# Editing an antibody against a DUF721 protein

Our target was the DUF721 domain-containing protein from Cytophagales.

Target sequence: MSVTARKTQAQSVGEAFEAFLNAYKLRSRYNETYLVAYWEKLMGTSIAQRTEKLYINRGVLFLGISSAPLRQELVLAKSRIIALLNKEMGSEIITDVVFI

Starting antibody Fv, numbered sequentially along each chain: VH: EVQLVQSGAEVKKPGASVKVSCKASGYYSLRAWIHWVRQAPGQGLEWIGGISPKSGKAFYRRKFQGRVTMTADTSTSTVYMELSSLRSEDTAVYYCARLDYLTTFFRYWGQGTLVTVSS VL: DVQVTQSPSSLSASVGDRVTITCRSSESTLDEDGIDSNSWYLHKPGKAPQLLIYEASKRLSGVPDRFSGSGSGTDFTLTISSLQPEDFATYYCQQYHDDIITFGQGTKVEIK

In silico complex, binder last:
Amino acid sequence: MSVTARKTQAQSVGEAFEAFLNAYKLRSRYNETYLVAYWEKLMGTSIAQRTEKLYINRGVLFLGISSAPLRQELVLAKSRIIALLNKEMGSEIITDVVFI
Amino acid sequence: EVQLVQSGAEVKKPGASVKVSCKASGYYSLRAWIHWVRQAPGQGLEWIGGISPKSGKAFYRRKFQGRVTMTADTSTSTVYMELSSLRSEDTAVYYCARLDYLTTFFRYWGQGTLVTVSS
Amino acid sequence: DVQVTQSPSSLSASVGDRVTITCRSSESTLDEDGIDSNSWYLHKPGKAPQLLIYEASKRLSGVPDRFSGSGSGTDFTLTISSLQPEDFATYYCQQYHDDIITFGQGTKVEIK
Repeated sequence: MSVTARKTQAQSVGEAFEAFLNAYKLRSRYNETYLVAYWEKLMGTSIAQRTEKLYINRGVLFLGISSAPLRQELVLAKSRIIALLNKEMGSEIITDVVFI
Repeated sequence: EVQLVQSGAEVKKPGASVKVSCKASGYYSLRAWIHWVRQAPGQGLEWIGGISPKSGKAFYRRKFQGRVTMTADTSTSTVYMELSSLRSEDTAVYYCARLDYLTTFFRYWGQGTLVTVSS
Repeated sequence: DVQVTQSPSSLSASVGDRVTITCRSSESTLDEDGIDSNSWYLHKPGKAPQLLIYEASKRLSGVPDRFSGSGSGTDFTLTISSLQPEDFATYYCQQYHDDIITFGQGTKVEIK
């Protein structure tokens, strides 16, 4: 019986399609609303409320953080922020984070 | 700026318990974990465990399970580590250190608390 | 359990010398996100440990550029390119693997 094998293959194709759709949506729309939602989901309300500016330009995530201590801590977490946001968006859109 | 301030030195007899406090000041994220690391005389750093102040969930290194308890009081931004059934080998400087939400390393450390266990 | 071994256990060097300390882990620290969870600390008597290097090679802001980290997976290196008098200390590497934190045994650097 190979019903499980066929389901696994179909899920793999579906996952690739979803990743393409997410990348297309992000690329075709520089919509801060979606980015803000992803950011708040990942970081929580407390950090989102201290985020004054949030946008992506040419693969770079720009973050304006109102709290200097929080900004210093987020600098140390750049690699994780990139990995988790790309995972949430379903594709490797973000390559770097810059604090403004 | 983040500071971790620990309670003062303690002298205990074998078999007693010790409870060390660690108070955070400055920026405080409820998603951060507070970990405990000790250094016995002439020895290296040894990780004990950590606690999430937000959830109260604690994780202990197996060596210390059954003897260590960590608790948190979010109203005072303070965590506690209690080590029971003390032995002379537990003589050490005990540090609290903060593990930030997305990191796996310690940027902020307490000043250390000397616990001496002597007969 | 993950075992972390530093080498050497101690060394003596002069001001201006290049110093190299190695750290070997029994398990890879590279996680599923492609990040090496290896860190280096400086520890002086009577003071708390100080973070120098995180994620194998990233220097914490304010740490002099004579400190550098390298390596991936199981083998990591801390290099001090030109030893200064204030660099007398014990250095620790630290690994993170499966929610377990492990420190190397330390390397004592003595200034001649």

All structures and outcomes were computed rather than measured, with changes in binding judged by how a structure prediction model scored each variant's interface.

## Design 1

We began with heavy D100→T and light D36→E. The heavy aspartate lay against target E73, acid beside acid, while the light one had no lasting contact.

The result was a large predicted gain, and this design became the parent sequence. Heavy T100 packed against target E73 and L76, and heavy Y101 reached target M43 and I47. Light E36 stayed off the interface, so relief of charge repulsion was the likeliest explanation, though neither edit was tried alone.

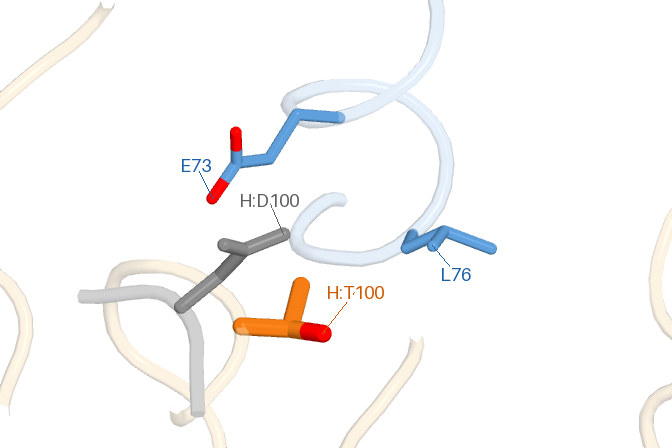
Heavy D100→T beside target E73 and L76, with the old side chain gray, the new one orange and target residues blue. These views use one predicted model apiece and draw its polar contacts as dashes; the description keeps to bonds found in a majority of the models.

## Design 2

Next came heavy L30→I, heavy Y101→F and light S37→N. The leucine had no regular partner. The tyrosine touched target M43, I47 and E73 and hydrogen-bonded to the M43 backbone, while the serine bonded to target R80.

This design ranked higher, and all three edits were carried forward. Heavy F101 gave up the bond to target M43 but added packing on L74. Light N37 still bonded to target R80, and heavy I30 remained unengaged. A ring without a hydroxyl may have suited that largely hydrophobic patch, although the edits could not be separated.

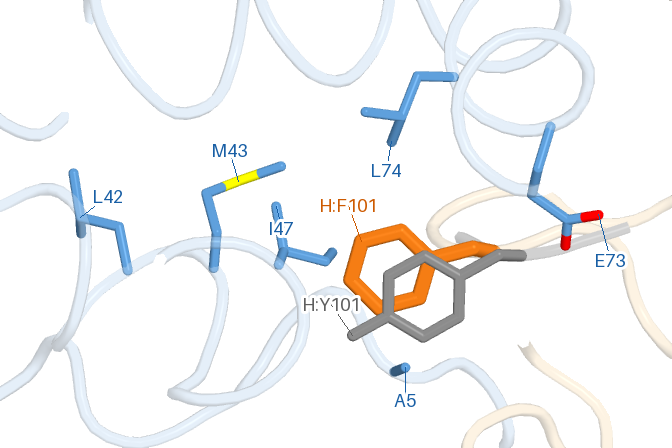
Heavy Y101→F among target L42, M43, I47, E73 and L74.

## Design 3

Here the edits were heavy Y28→N, heavy L99→R and light D99→N. The tyrosine rested on target I47 and L70. The other two met the target's N-terminus, the leucine at T4 and the aspartate at S2 and V3.

The modelled interaction got stronger, giving us a new parent sequence. Curiously, none of the new residues held a steady contact. The pose shifted: heavy I30 took over target I47 and L70, and the heavy L102 backbone bonded to target R80, while heavy T100 and F101 lost some contacts. The benefit perhaps came from this reseating on the helices.

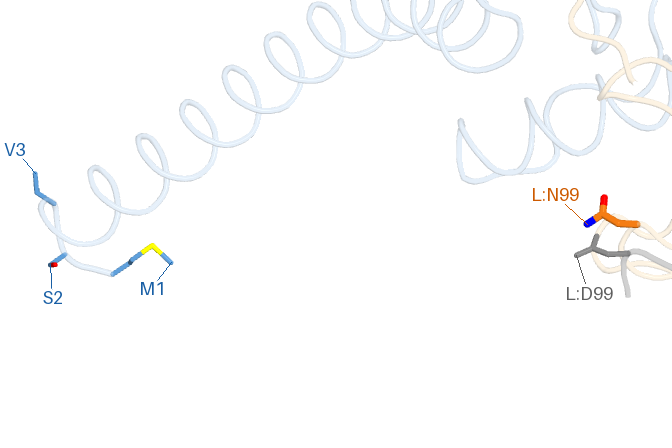
Light D99→N with target M1, S2 and V3.

## Design 4

We then had heavy Y27→W, R31→A and L102→T. On the target, the tyrosine covered R50, S67, P69 and L70, the arginine bonded to the L42 backbone, and the leucine sat among M43, A77 and R80.

By the score, this was far inferior, and the parent sequence stayed. Heavy W27 traded target S67 for I47, while heavy I30 lost its packing. Heavy A31 made no lasting contact, and heavy T102 lost target A77 and the backbone bond to R80. Crowding by the larger ring and gaps left by the shorter side chains were both plausible causes.

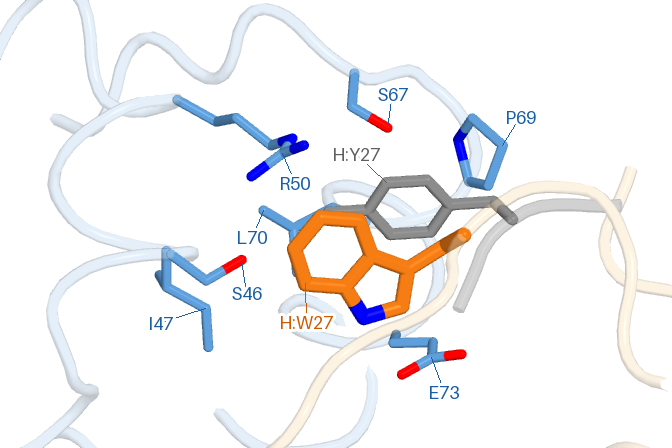
Heavy Y27→W near target I47, R50, S67, P69 and L70.

## Design 5

This design combined heavy Y27→F, heavy Y108→R and light Y54→I. The first tyrosine lay across target R50, S67, P69 and L70, the second grazed Q72 and E73, and the third leaned on L76.

It ranked lower and was set aside. Heavy F27 kept only target R50 and P69, heavy R108 found no partner, and light I54 hardly reached target L76. The reduced coverage may have outweighed contacts regained by heavy T100 and F101.

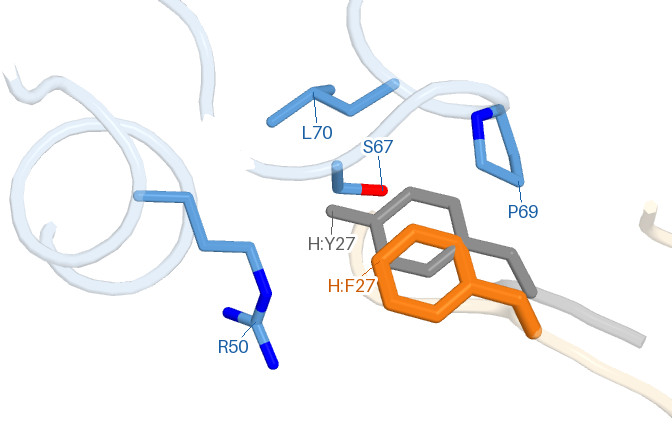
Heavy Y27→F with target R50, S67, P69 and L70.

## Design 6

What about heavy R31→Y, heavy R107→V and light D31→Q? In order, the old residues bonded to the target L42 backbone, lay on target L76, and formed a salt bridge with target R80.

The answer was a large predicted loss, so nothing was kept. Heavy Y31 occupied target S46, I47 and L70, taking the latter two from heavy I30. Heavy V107 only brushed target L76, and neutral light Q31 let go of target R80. New aromatic packing apparently could not repay those losses.

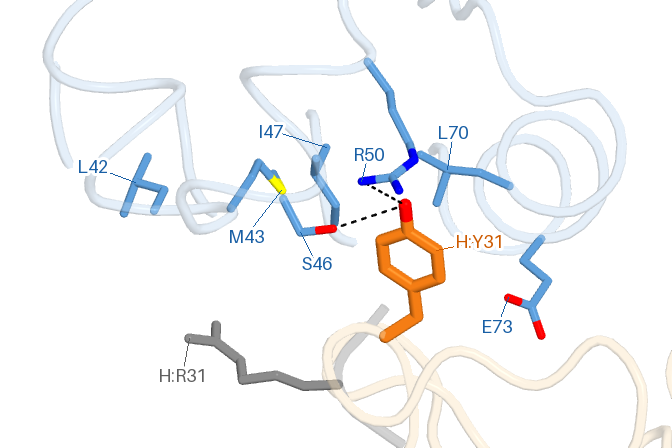
Heavy R31→Y amid target L42, S46, I47 and L70.

## Design 7

In the light chain, we saw E32→Y, I35→V and L60→F. The glutamate paired with target K87, the isoleucine covered target S79 and R80, and the leucine touched target L76.

The modelled interaction got much weaker, and the edits were dropped. Light Y32 offered target K87 a hydrogen bond in place of a salt bridge, light V35 fell short of target R80, and light F60 stayed on target L76. A looser hold on the two basic residues was a reasonable explanation.

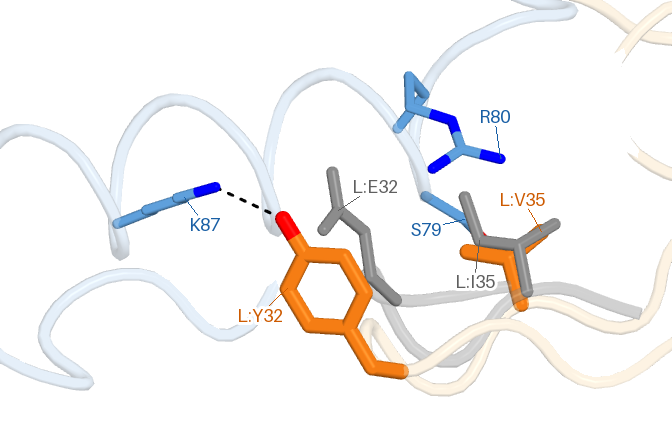
Light I35→V and E32→Y beside target S79, R80 and K87.

## Design 8

The following set was heavy L102→W, light D33→E and light K58→Y. The leucine nestled against target M43, A77 and R80. The aspartate bridged to target R80 and touched A83, and the lysine hydrogen-bonded to target S79.

This ranked far below the parent sequence. Heavy W102 exchanged target A77 for I47, while heavy I30 and F101 lost target I47 and M43, respectively. Light E33 preserved its salt bridge, but light Y58 lost the hydrogen bond. That loss may have mattered, as may displacement of neighbours by the bulky indole.

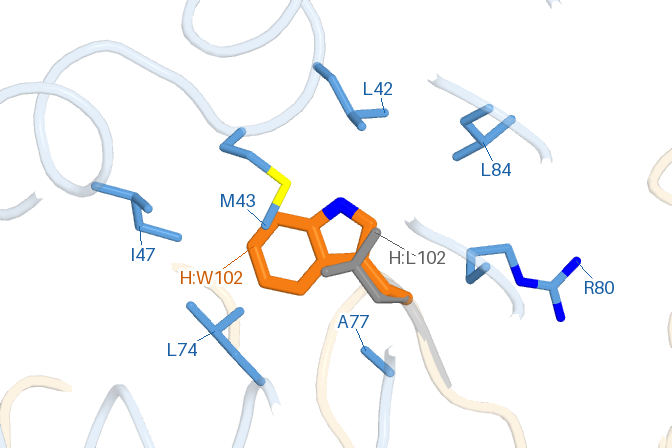
Heavy L102→W among target M43, I47, A77 and R80.

## Design 9

Then came heavy S29→Q, light D31→Y and light I35→L. The serine touched target R50, the aspartate paired with target R80, and the isoleucine lay over target S79 and R80.

A large predicted loss left the parent sequence in place. Heavy Q29 moved to target I47, and light L35 kept the same partners. Light Y31 lost the salt bridge, and light E55 its bond to target S79. As in design 6, removing an acid from target R80 was a likely contributor.

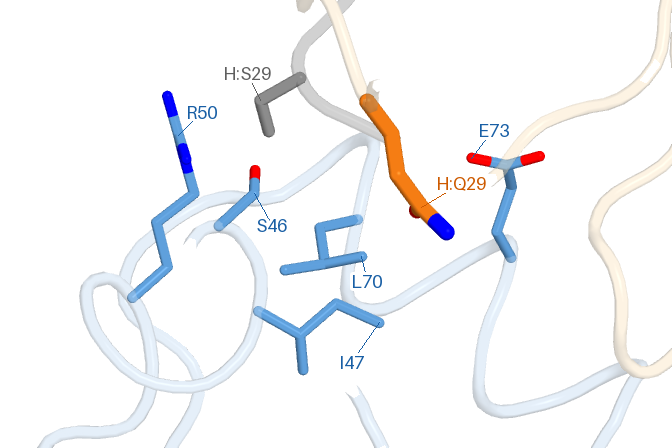
Heavy S29→Q near target S46, I47 and R50.

## Design 10

Here we had heavy T104→H, light N37→Y and light E55→N. The threonine skimmed target R80, while the asparagine and glutamate hydrogen-bonded to target R80 and S79, respectively.

The combination was far inferior by the score and went no further. Heavy H104 had no stable contact, and both hydrogen bonds disappeared. Target R80 also lost its bonds to light D31 and the heavy L102 backbone, suggesting that its polar partners depended on one another.

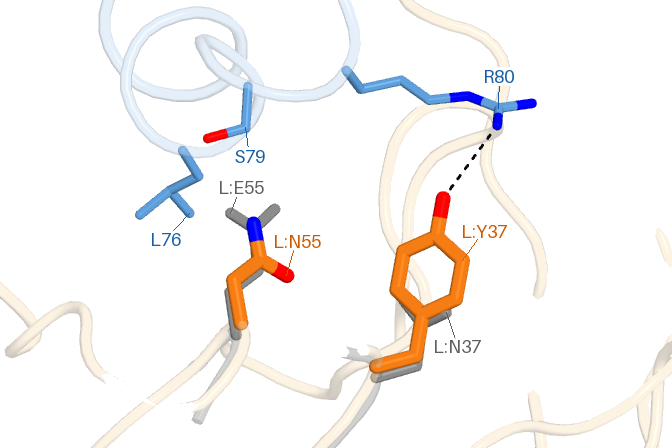
Light E55→N and N37→Y with target L76, S79 and R80.

## Design 11

Two neighbours changed together, heavy L102→W and T103→F. The leucine contacted target M43, A77 and R80, and the threonine shared A77.

The modelled interaction weakened greatly, and neither edit survived. Yet both rings spread widely, the tryptophan adding target I47 and L74 and the phenylalanine target E73 and L76. Meanwhile heavy I30, T100 and F101 each lost packing. Echoing design 8, the extra bulk seemed to win contacts at its neighbours' expense.

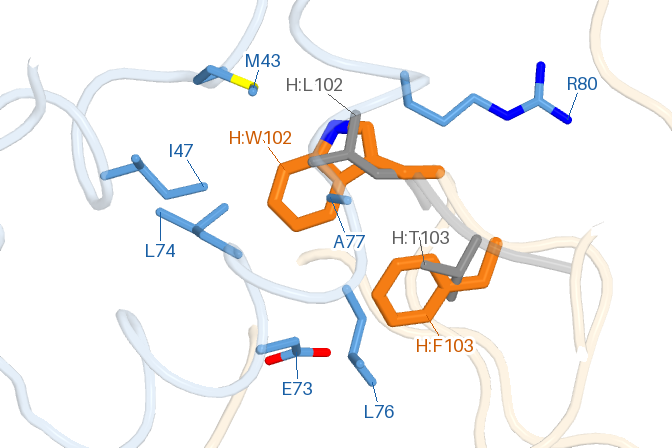
Heavy L102→W and T103→F against target M43, I47, E73, L76, A77 and R80.

## Design 12

We moved on to heavy F101→H, heavy R107→V and light D33→Y. The phenylalanine rested on target M43 and the arginine on target L76. The aspartate paired with target R80 and touched A83.

The design ranked lower, so the parent sequence stood. Heavy H101 merely grazed target L42, and heavy V107 scarcely met target L76. Light Y33 lay on target A83 and L84 without a salt bridge. Each edit removed something plausibly useful: a hydrophobic ring, a long reach or a complementary charge.

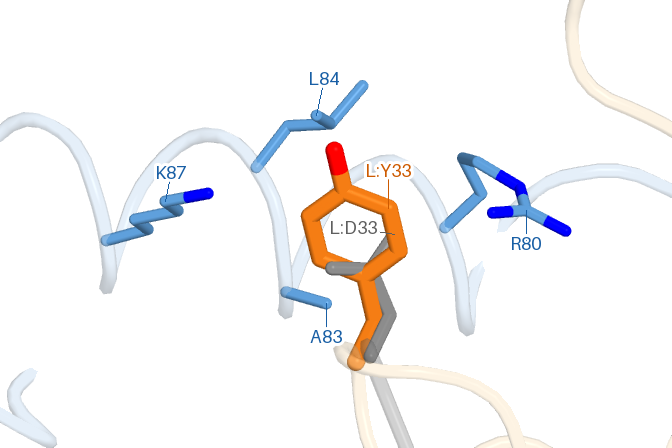
Light D33→Y beside target R80, A83, L84 and K87.

## Design 13

Heavy F101→H returned, now with heavy R31→D and light L60→A. The old residues' target partners were, respectively, M43, the L42 backbone and L76.

We saw a predicted loss, and the edits were discarded. Heavy H101 again left target M43, and neither heavy D31 nor light A60 kept a contact. Histidine was probably too polar for that patch, and the other two too short.

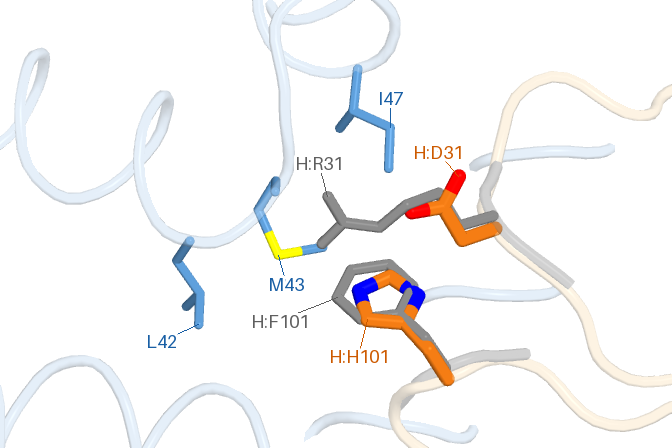
Heavy F101→H and R31→D near target L42, M43 and I47.

## Design 14

The reversal heavy T100→D came with heavy F101→P and light D33→Y. Beforehand, the threonine touched target E73, the phenylalanine target M43, and the aspartate target R80 and A83.

By the score, the parent sequence remained far superior. Heavy D100 again put negative charge beside target E73, and heavy P101 lost contact. Light Y33 lay against target R80, A83 and L84 but could form no salt bridge. Renewed repulsion fitted our reading of design 1, though proline may also have distorted the loop.

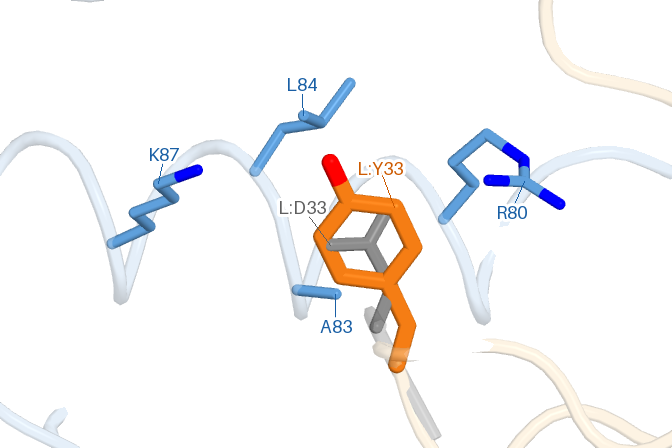
Light D33→Y with target R80, A83, L84 and K87.

## Design 15

This design brought together heavy R31→D, light D33→F and light N37→D. The arginine bonded to the target L42 backbone, while both light residues engaged target R80, by salt bridge and hydrogen bond respectively.

The modelled interaction got weaker, and the set was not retained. Light D37 made a new salt bridge to target R80, but light F33 surrendered one, settling on target A83, L84 and K87. Heavy D31 lost its hydrogen bond, as did the heavy L102 backbone. The relocated charge apparently could not cover those costs.

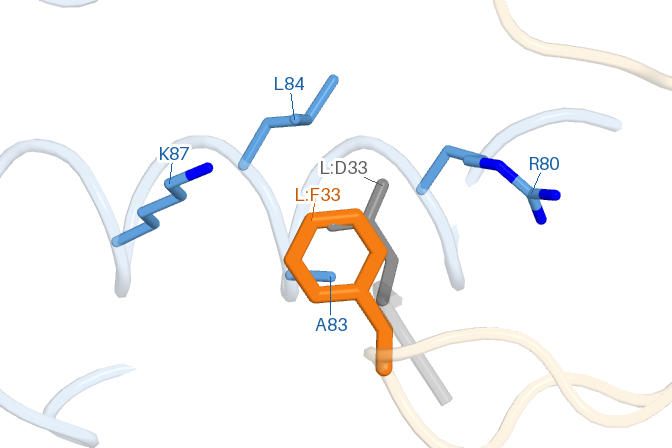
Light D33→F alongside target R80, A83, L84 and K87.

## Design 16

Here the edits were heavy I30→L, heavy L102→M and light I35→E. On the target, the first residue covered I47 and L70, the second M43, A77 and R80, and the third S79 and R80.

This ranked far lower and was rejected. Heavy L30 disengaged, and heavy M102 reached target I81 but lost the backbone bond to R80. Heavy F101 also left target M43. Although light E35 added a hydrogen bond to target S79, poorer hydrophobic fit may have dominated.

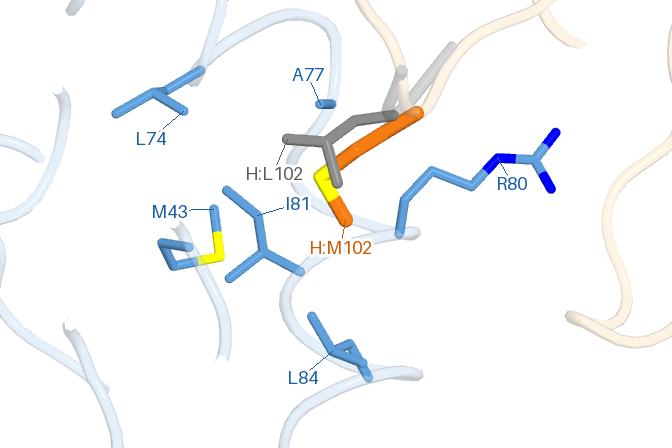
Heavy L102→M among target M43, A77, R80 and I81.

## What the predictions favored

The best overall was design 3, far superior to the start by the score. It carried heavy Y28→N, L30→I, L99→R, D100→T and Y101→F, with light D36→E, S37→N and D99→N.

Final sequence: VH: EVQLVQSGAEVKKPGASVKVSCKASGYNSIRAWIHWVRQAPGQGLEWIGGISPKSGKAFYRRKFQGRVTMTADTSTSTVYMELSSLRSEDTAVYYCARRTFLTTFFRYWGQGTLVTVSS VL: DVQVTQSPSSLSASVGDRVTITCRSSESTLDEDGIENNSWYLHKPGKAPQLLIYEASKRLSGVPDRFSGSGSGTDFTLTISSLQPEDFATYYCQQYHDNIITFGQGTKVEIK

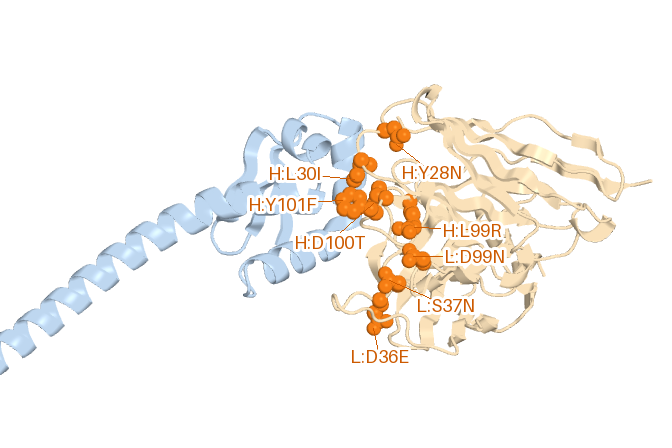
The whole final complex, with the target pale blue, the binder pale orange and side chains that differ from the start as orange spheres.

So what did this target want? Because edits always came in groups, each preference remained an inference.

In the heavy chain, the predictions favored closely fitted hydrophobic side chains: Y27 and I30 around target I47, P69 and L70, and F101 and L102 at target M43. They also favored a long hydrogen-bond donor, heavy R31, for the target L42 backbone. Target E73 was suited by small, neutral heavy T100 and a salt bridge from heavy R98. Both chains covered target L76, through heavy F105 and R107 and light Y54 and L60.

In the light chain, the favored pattern placed the acids D31, E32 and D33 opposite target R80 and K87. Light I35 supplied packing, and light N37, E55 and K58 supplied hydrogen bonds, around target S79 and R80.

The predictions argued against placing an acid beside target E73, stripping partners from target R80, shortening the side chains over target L76, or replacing heavy L102. Larger rings often touched more of the target, yet those designs ranked lower as existing contacts gave way.